# An antibody Fv against a Chloroflexota DUF5615 protein

The surface this antibody covers on its target, a DUF5615 domain-containing protein from Chloroflexota, takes in the N-terminus, a short strand, and the helices and loops around it. All structures and binding effects here are computed predictions, not measurements.

Target sequence: MIIVDENLHDQHILEAISAWYPGQVASVVTLRPGTVIKDEAIPALLLQAVQPTFVTIKVTDFWKKAPPHSGYCIIAVALSKERAREVPDLLRRFFRLPAFKTQALRMGKTIRLAPNRIRYYESDRCVQSLPWPG

Starting Fv: VH: EVKLVESGGGLVQPGGSLRLACATSGFSFSDFQMSWVRQPPGKALEWLGFIRFKFLGDTTEYSASVKGRFTISRDNSQSSLYLQMNTLRAEDSATYYCARDGSISIKASEYWGQGTLVTVSA VL: DIVMTQSPSSLAVSAGEKVTMNCKSSQSLFDSRLKTLQLAWYQQKPGQSPKLLIYWSSSRVSGVPDRFTGSGSGTDFALTISSVQAEDLAVYYCKQSFSPHTFGGGTKLEIK

Modelled complex:
């Protein structure tokens, strides 16, 4: 399951992810309609799903702040709100990488995803850096 | 590939009961809302109800025509959807389809089974 | 319940002609929380299960030919086939996705 934050709750973004992702695509808006979910409550929400990947453009709120947990993955996409429609293609390219290809492989990771660079950490909070291949 | 196969249709007397099953494969069943739709011979499609997915508590909604008589359930460990039909009437005679609904944002039925025929006659 | 009214109930056209069929809802189908129109179009060929063509009023499912166009908003919706082909012989249903969901009565398209 891919869950996007409220800033990515847009028909074009959701359609573009659904075009290549075979699993469920939801947003915090669709999972909790009429409710504003605080960022600190997101980890608890994610634990209600099975192996979710949460996608946000709120890098400063999630990168190095969210607790690592084997029950979810968090991807903080380093793009401005005005570039939010580029997120689906960047995710598609990221999901093709062998280390992140399946939902099981992504669990426990917090990822900072940028057009030029990939960084992530796990329970040890030791940041790893990975170049984009090719 | 996504696959849905209905079974359990047949001939039943008025007032009787019947349990339909929908066996699924090729997707993470517990992550998707599932629907039942019927079509009487030569008539329009009629939505019967749905069952939400695991995150939303597998809760159900029903059309007024079947509420209180039909029960939708799912077994997420067996990737199977069920329709329990009680107090059957002649007007319940139809082909019954199971369908996998799309992403929660789309809310349309993307994949359909081939249907199973239910005939209610004296 | 939201009532869905389709018109015409049937029509017959020659191959290559443009057809438009209509679907009207008893209330707006815009979901302000999802920011989407909760209207879909289904095609049912003789002896077959329904097939989703269009969701969100105008979004075409992958693999559906581009001659199929959905349009409309609020309460008034249309499905247009720009150049009808023999394989388009079917009944076309609209459906709204507010609970309880409801289908229209269908539009039967025949090819002369």
């Amino acid at each position: 399951m891919i869950i996007v934050d409220e800033n990515l709750h847009d028909q074009h973004i959701l359609e573009a992810i659904s075009a290549w992702y075979p699993g469920q695509v939801a947003s915090v808006v669709t999972l909790r309609p009429g409710t504003v979910i605080k960022d600190e409550a997101i980890p608890a929400l994610l634990l209600q799903a099975v192996q979710p990947t949460f996608v946000t453009i709120k890098v400063t709120d999630f990168w190095k702040k969210a607790p690592p947990h084997s029950g979810y993955c968090i991807i903080a996409v380093a793009l401005s709100k005005e570039r939010a429609r580029e997120v689906p293609d960047l995710l598609r390219r990221f999901f093709r990488l062998p280390a992140f290809k399946t939902q099981a492989l992504r669990m426990g990771k917090t990822i900072r995803l940028a057009p030029n660079r990939i960084r992530y950490y796990e329970s040890d909070r030791c940041v790893q850096s990975l170049p984009w291949p090719g | 590939e996504v696959k849905l196969v209905e079974s359990g249709g047949g001939l039943v007397q008025p007032g009787g009961s019947l349990r339909l099953a929908c066996a699924t494969s090729g997707f993470s069943f517990s992550d998707f809302q599932m629907s039942w739709v019927r079509q009487p011979p030569g008539k329009a499609l009629e939505w019967l109800g749905f069952i939400r997915f695991k995150f939303l508590g597998d809760t159900t909604e029903y059309s007024a025509s079947v509420k209180g008589r039909f029960t939708i359930s799912r077994d997420n460990s067996q990737s199977s959807l069920y329709l329990q039909m009680n107090t059957l009437r002649a007007e319940d005679s139809a082909t019954y389809y199971c369908a996998r609904d799309g992403s929660i944002s789309i809310k349309a039925s993307e994949y359909w089974g081939q249907g199973t025929l239910v005939t209610v006659s004296a | 319940d939201i009532v869905m009214t389709q018109s015409p109930s049937s029509l017959a056209v020659s191959a290559g002609e443009k057809v438009t069929m209509n679907c009207k809802s008893s209330q707006s189908l815009f979901d302000s929380r999802l920011k989407t129109l909760q209207l879909a179009w289904y095609q049912q060929k003789p002896g077959q299960s329904p097939k989703l063509l269009i969701y969100w009023s105008s979004s075409r499912v992958s693999g559906v030919p581009d001659r199929f166009t959905g349009s409309g908003s609020g309460t008034d919706f249309a499905l247009t086939i720009s150049s009808v082909q023999a394989e388009d012989l079917a009944v076309y249903y609209c459906k709204q996705s507010f609970s309880p969901h409801t289908f229209g009565g269908g539009t039967k398209l025949e090819i002369k």

Numbering runs sequentially along each chain, without an antibody numbering scheme. At the start, heavy-chain D31, F32 and F53 gather around target M1, G23 and Q24, while heavy-chain F55 lies against target L31, L45, Q48 and A49. Heavy-chain I104 runs beside the strand toward target T30. Light-chain R33 and L34 reach target P33, H9 and T30, and light-chain W56 meets target Q11 and E15 on a helix.

Each variant is made from, and compared with, the best design so far, which I call the working design.

## The N-terminus and the rim loops

The variant with heavy-chain D31S and K54L is predicted to bind much less strongly than the starting design. Heavy-chain D31 normally touches target M1 and makes a backbone hydrogen bond to Q24, whereas heavy-chain K54 only grazes target V50. The variant cannot be placed reliably on the target, so there are no new contacts to read, and neither mutation can be singled out.

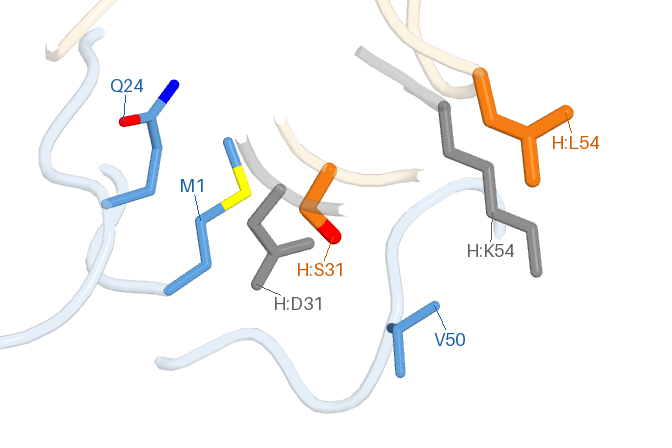
Heavy-chain D31S and K54L near target M1, Q24 and V50, with old side chains in gray, new ones in orange and target residues in blue. Here and below, any dashes link polar atoms that lie close in one sampled model; the text counts only contacts that most of the models share.

Grafting heavy-chain L56F and light-chain R33K onto the starting design greatly improves its predicted grip. The heavy-chain leucine hardly reaches target L31, but the larger phenylalanine rests against it. The light-chain lysine keeps arginine's contact with target P33 and adds G34. Heavy-chain F53 also picks up target Q24, and heavy-chain F55 picks up target R32. Fuller hydrophobic coverage is a plausible reason, though the mutations share the credit. Both go into the working design.

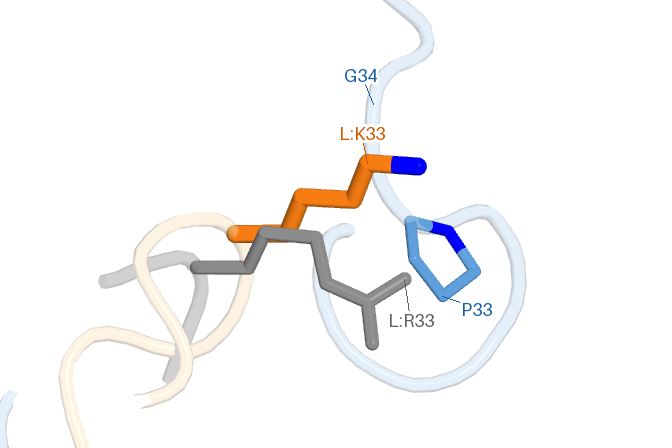
Light-chain R33K beside target P33 and G34.

## The strand and its flanks

For this binder, heavy-chain I104T is predicted to help binding. Isoleucine makes a backbone hydrogen bond to target Q24 and leans on A26 and T30. Threonine keeps that bond and the T30 contact, and adds a hydrogen bond to T30. The A26 contact drops out in this model, as does that between heavy-chain F53 and target Q24. A small branched side chain with a hydroxyl apparently suits the neighboring target threonine better than a purely hydrophobic one. The mutation is carried forward.

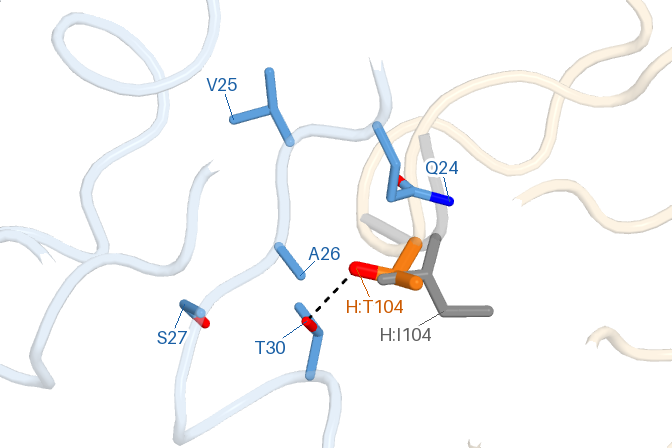
Heavy-chain I104T alongside target Q24, A26 and T30.

The heavy-chain D31V variant is expected to bind less strongly than the working design. Valine preserves the backbone hydrogen bond to target Q24 and settles against that residue, but gives up M1. Heavy-chain T104 also loses its close packing with target T30. The backbone bond evidently is not all that aspartate offers, and its carboxylate may suit the polar surroundings of the N-terminus.

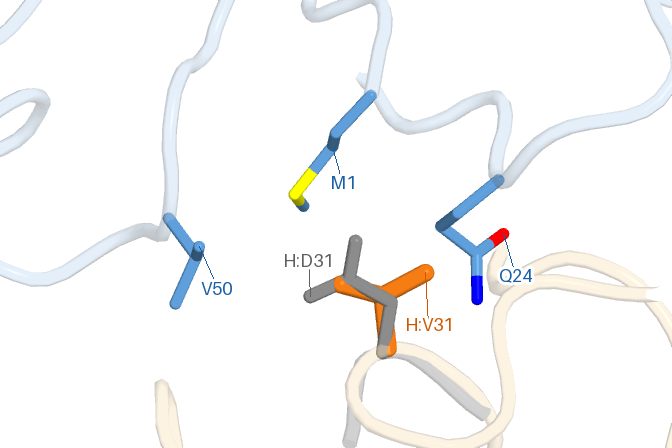
Heavy-chain D31V with target M1, Q24 and V50.

Adding heavy-chain T104K and S105Q sharply loosens the modelled grip. The long lysine only skims target Q24 and T30, losing threonine's hydrogen bonds. Glutamine lies against target T30, which serine scarcely reached, and heavy-chain D31 gains hydrogen bonds to the backbone of target M1 and Q24. Meanwhile light-chain L34 loses its bond to target H9, and light-chain W56 and S59 let go of target E15. The disturbance seems to spread from CDR-H3 across the light-chain side.

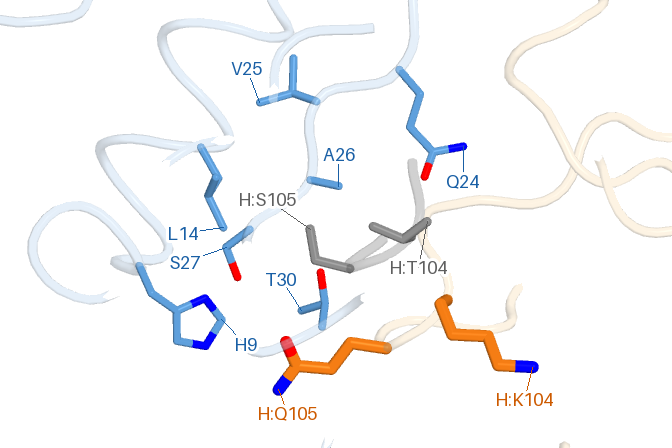
Heavy-chain T104K and S105Q near target L14, Q24 and T30.

Together, heavy-chain S103G and light-chain R60G are predicted to hinder binding. The heavy-chain serine brushes target Q24 and V25, and glycine brushes only Q24. Light-chain position 60 has no persistent contact in either form, yet light-chain W56 and S59 again lose target E15. The glycines may make their loops more flexible, but the direct contacts explain little.

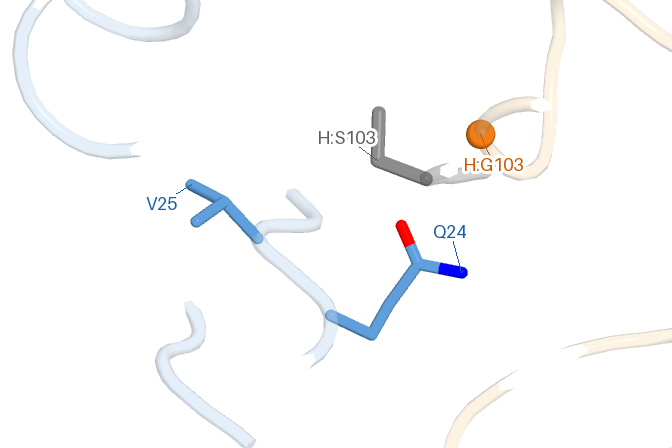
Heavy-chain S103G next to target Q24 and V25.

The variant with heavy-chain D31N and T104D is predicted to bind far more weakly, and it has no dependable placement on the target. It alters both the residue that meets target M1 and Q24 and the one that bridges target Q24 and T30. Burying a carboxylate beside the strand could be costly, as could removing the charge near the N-terminus. The working design is unchanged.

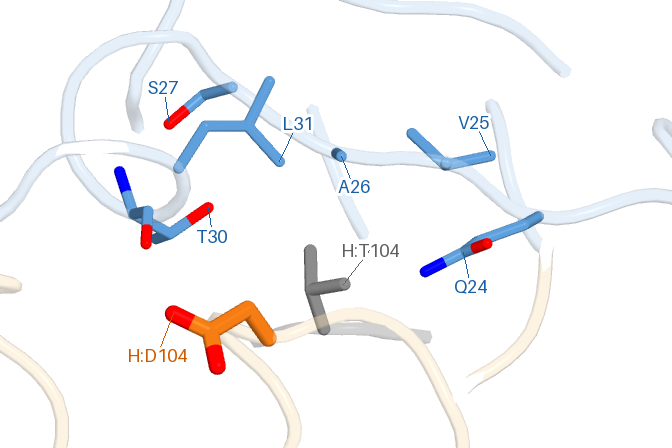
Heavy-chain T104D with target Q24, A26, T30 and L31.

## Around target T30 and P33

Introducing light-chain L34I and V61A improves the predicted grip. In the working design, light-chain L34 makes a backbone hydrogen bond to target H9 and sits against V29 and T30. Isoleucine retains all of this and also reaches target P33, so its branching may fit this largely nonpolar patch better. Light-chain position 61 has no lasting contact before or after, although an indirect effect remains possible. Both mutations join the working design.

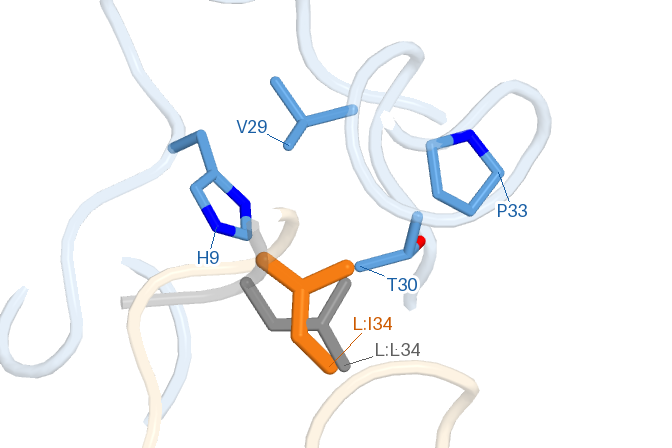
Light-chain L34I among target H9, V29, T30 and P33.

In combination, heavy-chain D31S and F56Y are predicted to hinder binding severely. Tyrosine stays against target L31 and adds hydrogen bonds to the backbone of T30 and L31, while heavy-chain S103 gains one to the backbone of target V25. Serine at heavy-chain 31 keeps the Q24 backbone bond but, like valine, loses target M1. That loss is a reasonable suspect, though the tyrosine is never tested alone. Extra hydrogen bonds do not guarantee a better prediction.

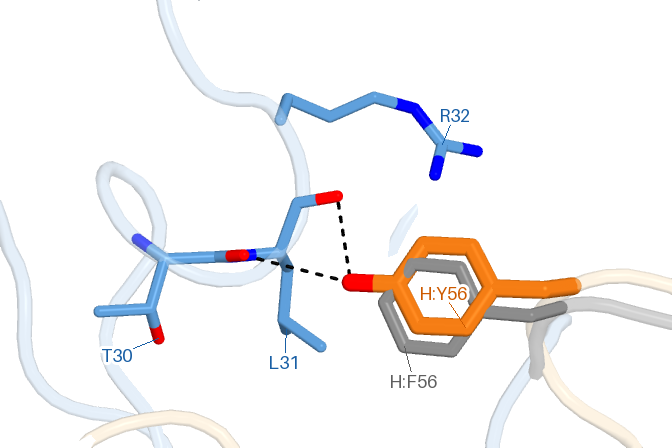
Heavy-chain F56Y beside target T30, L31 and R32.

## The helix carrying target E15

The variant with light-chain I34H and Y55R is computed to bind much less strongly. Histidine keeps only target T30, giving up V29, P33 and the backbone bond to H9. At light-chain 55, a framework position, arginine replaces tyrosine's ring contact with target E15 by a salt bridge. Heavy-chain T104 also loses its backbone bond to target Q24 and the A26 contact it has in the current working design. The salt bridge apparently cannot make up for these losses.

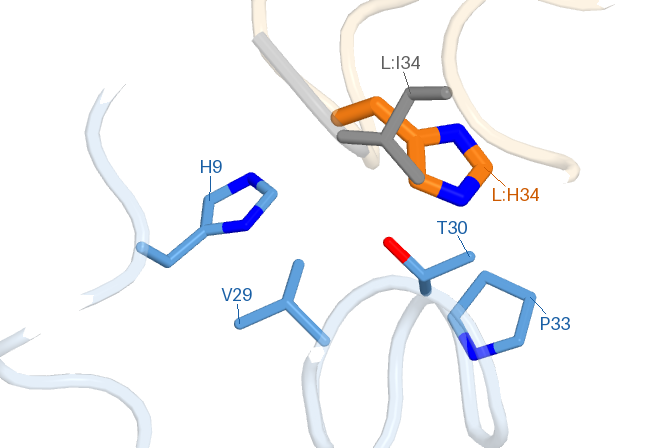
Light-chain I34H with target H9, V29, T30 and P33.

Putting light-chain W56Q into the working design loosens its predicted grip. Tryptophan spreads across target Q11 and E15, whereas glutamine makes only glancing contact with Q11. Heavy-chain T104 again loses its hold on target Q24 and A26. Although these helix residues are polar, their side chains have aliphatic stretches that a broad ring can cover, and that support may help seat the rest of the Fv.

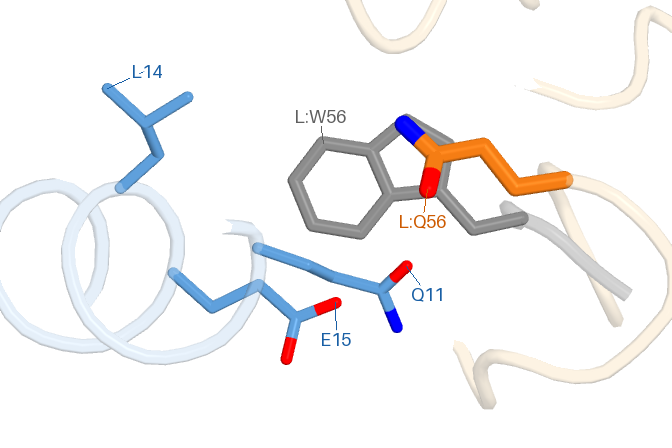
Light-chain W56Q facing target Q11, L14 and E15.

## The L31 patch and the helix face

Heavy-chain F55Y combined with the reversion light-chain I34L is predicted to hinder binding greatly. Tyrosine keeps target L31, Q48 and A49 but loses R32 and L45, and the leucine holds only target T30. The Fv shifts, separating heavy-chain D31 from target M1 and heavy-chain T104 from target A26. Since leucine made fuller contacts in earlier working designs, I suspect the added hydroxyl fits poorly in this hydrophobic patch, but the pair does not establish that.

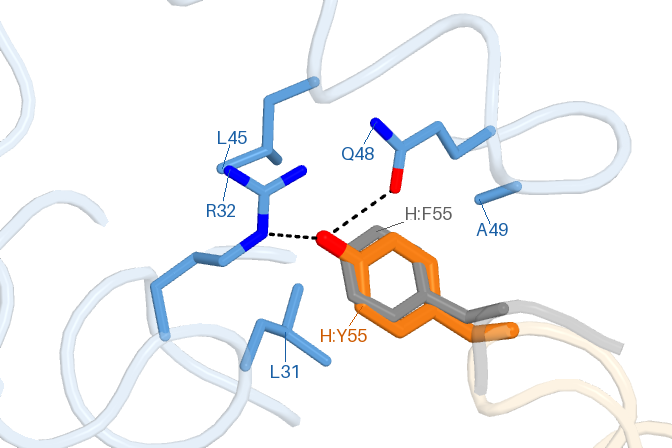
Heavy-chain F55Y against target L31, R32, L45, Q48 and A49.

The variant with light-chain L37N and S59I is expected to bind far less strongly, and its position on the target is uncertain. Isoleucine cannot supply the hydroxyl with which light-chain S59 hydrogen-bonds to target E15. Light-chain L37 has no consistent target contact, but it may support the shape of CDR-L1. Either change could be responsible.

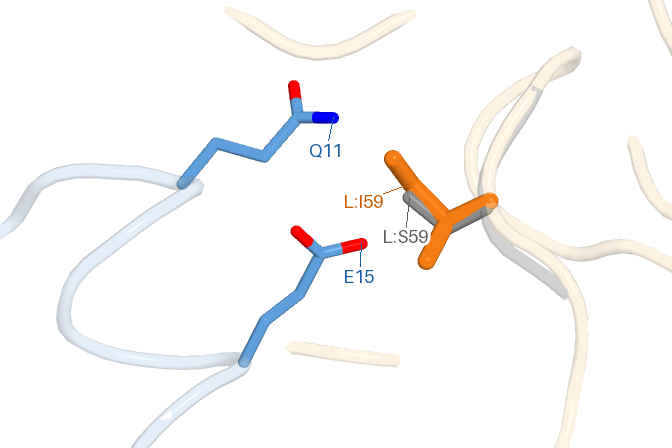
Light-chain S59I near target Q11 and E15, with the variant laid onto the earlier design's pose.

Grafting on light-chain Y55H and S59N leaves the predicted grip about unchanged. Histidine trades tyrosine's ring contact with target E15 for a hydrogen bond, and asparagine takes over serine's bond to the same glutamate. Light-chain W56 loses its E15 contact, and heavy-chain T104 loses target A26. Gains and losses seem to balance, suggesting that E15 accepts different donors. The working design stays as it is.

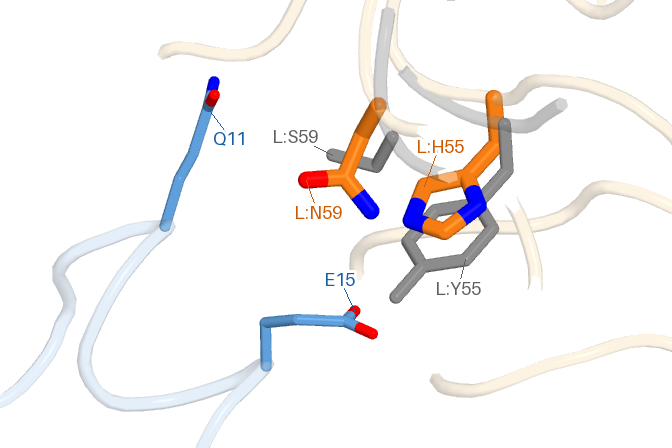
Light-chain S59N and Y55H with target Q11 and E15.

## The heavy-chain phenylalanines

On its own, heavy-chain F53S is predicted to hinder binding severely. The phenylalanine lies against target M1, and with serine no trustworthy complex emerges. Methionine pairs well with aromatic rings, and a small polar side chain cannot offer that surface. The ring may also help organize CDR-H2.

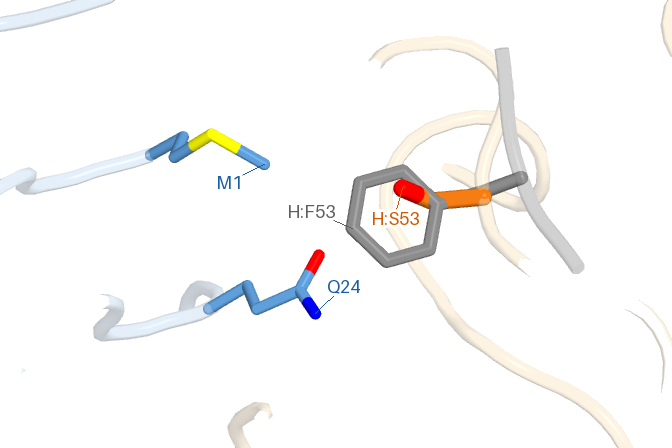
Heavy-chain F53S near target M1 and Q24.

The variant with heavy-chain F55S and F56V is predicted to bind much more weakly. In the working design, heavy-chain F55 spans target L31, R32, L45, Q48 and A49, with heavy-chain F56 also covering L31. The smaller pair yields no reliable binding arrangement, probably because so much hydrophobic surface disappears at once.

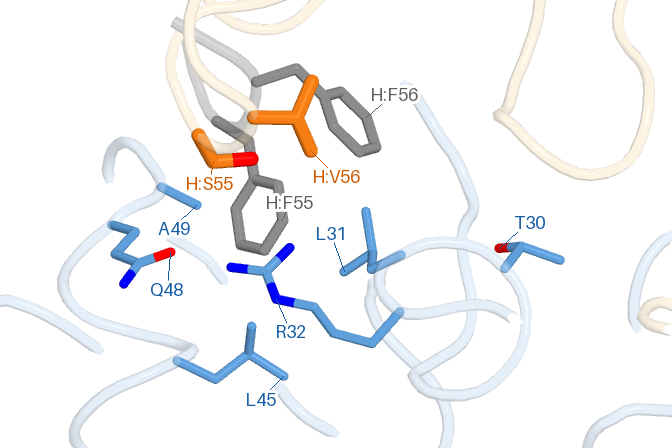
Heavy-chain F55S and F56V with target L31, R32, L45, Q48 and A49.

Bringing in heavy-chain F32N and S105Y greatly loosens the modelled grip. Asparagine abandons the ring's contacts with target G23 and Q24. Tyrosine does far more than the serine it replaces, lying against target L14 and V25 and hydrogen-bonding to S18 and the L14 backbone. However, heavy-chain T104 loses its hold on target Q24 and A26, and light-chain K33 loses target G34. The missing phenylalanine, crowding by tyrosine, or both could outweigh the gains.

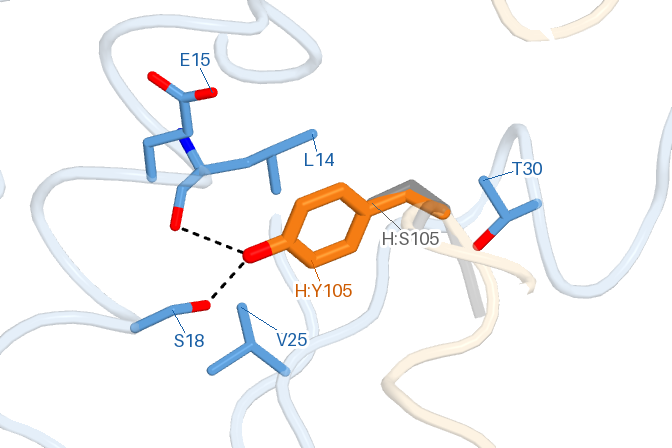
Heavy-chain S105Y among target L14, S18, V25 and T30.

## The whole interface

The best design overall carries heavy-chain L56F and I104T with light-chain R33K, L34I and V61A. It is predicted to bind much more strongly than the starting design, and its interface is modelled with confidence.

Final Fv: VH: EVKLVESGGGLVQPGGSLRLACATSGFSFSDFQMSWVRQPPGKALEWLGFIRFKFFGDTTEYSASVKGRFTISRDNSQSSLYLQMNTLRAEDSATYYCARDGSTSIKASEYWGQGTLVTVSA VL: DIVMTQSPSSLAVSAGEKVTMNCKSSQSLFDSKIKTLQLAWYQQKPGQSPKLLIYWSSSRASGVPDRFTGSGSGTDFALTISSVQAEDLAVYYCKQSFSPHTFGGGTKLEIK

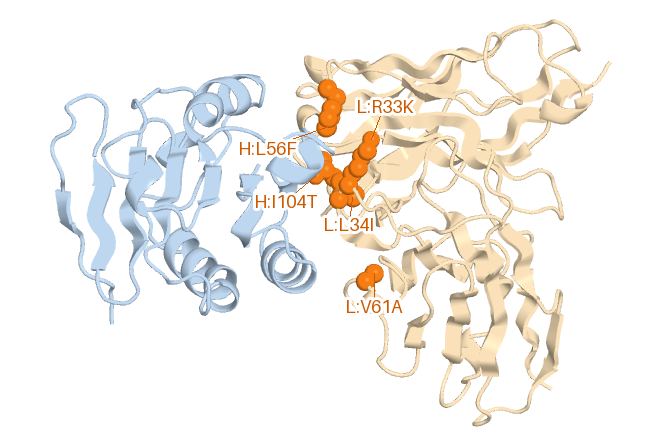
The final complex, with the target in pale blue, the binder in pale orange and side chains that differ from the start as orange spheres.

The predictions favor aromatic coverage from the heavy chain: F53 on target M1, F55 and F56 around target L31, and F32 on target G23 and Q24. They also favor aspartate at heavy-chain 31 and threonine at heavy-chain 104, whose small polar side chain bonds to target T30 while a backbone bond holds Q24.

On the light chain, the favored set is lysine at 33 beside target P33 and G34, a branched hydrophobe at 34 against target V29, T30 and P33, and tryptophan at 56 over target Q11 and E15. A hydrogen-bond donor at light-chain 59, serine or asparagine, appears to suit target E15.

The predictions argue against shrinking the heavy-chain phenylalanines or light-chain W56, and against replacing heavy-chain D31. From paired mutations alone, they also caution against charge at heavy-chain 104, bulk at heavy-chain 105 and added hydroxyls at heavy-chain 55 and 56. In these models, a new hydrogen bond or salt bridge is a poor trade when it comes at the cost of the established contacts with target M1, Q24 and H9.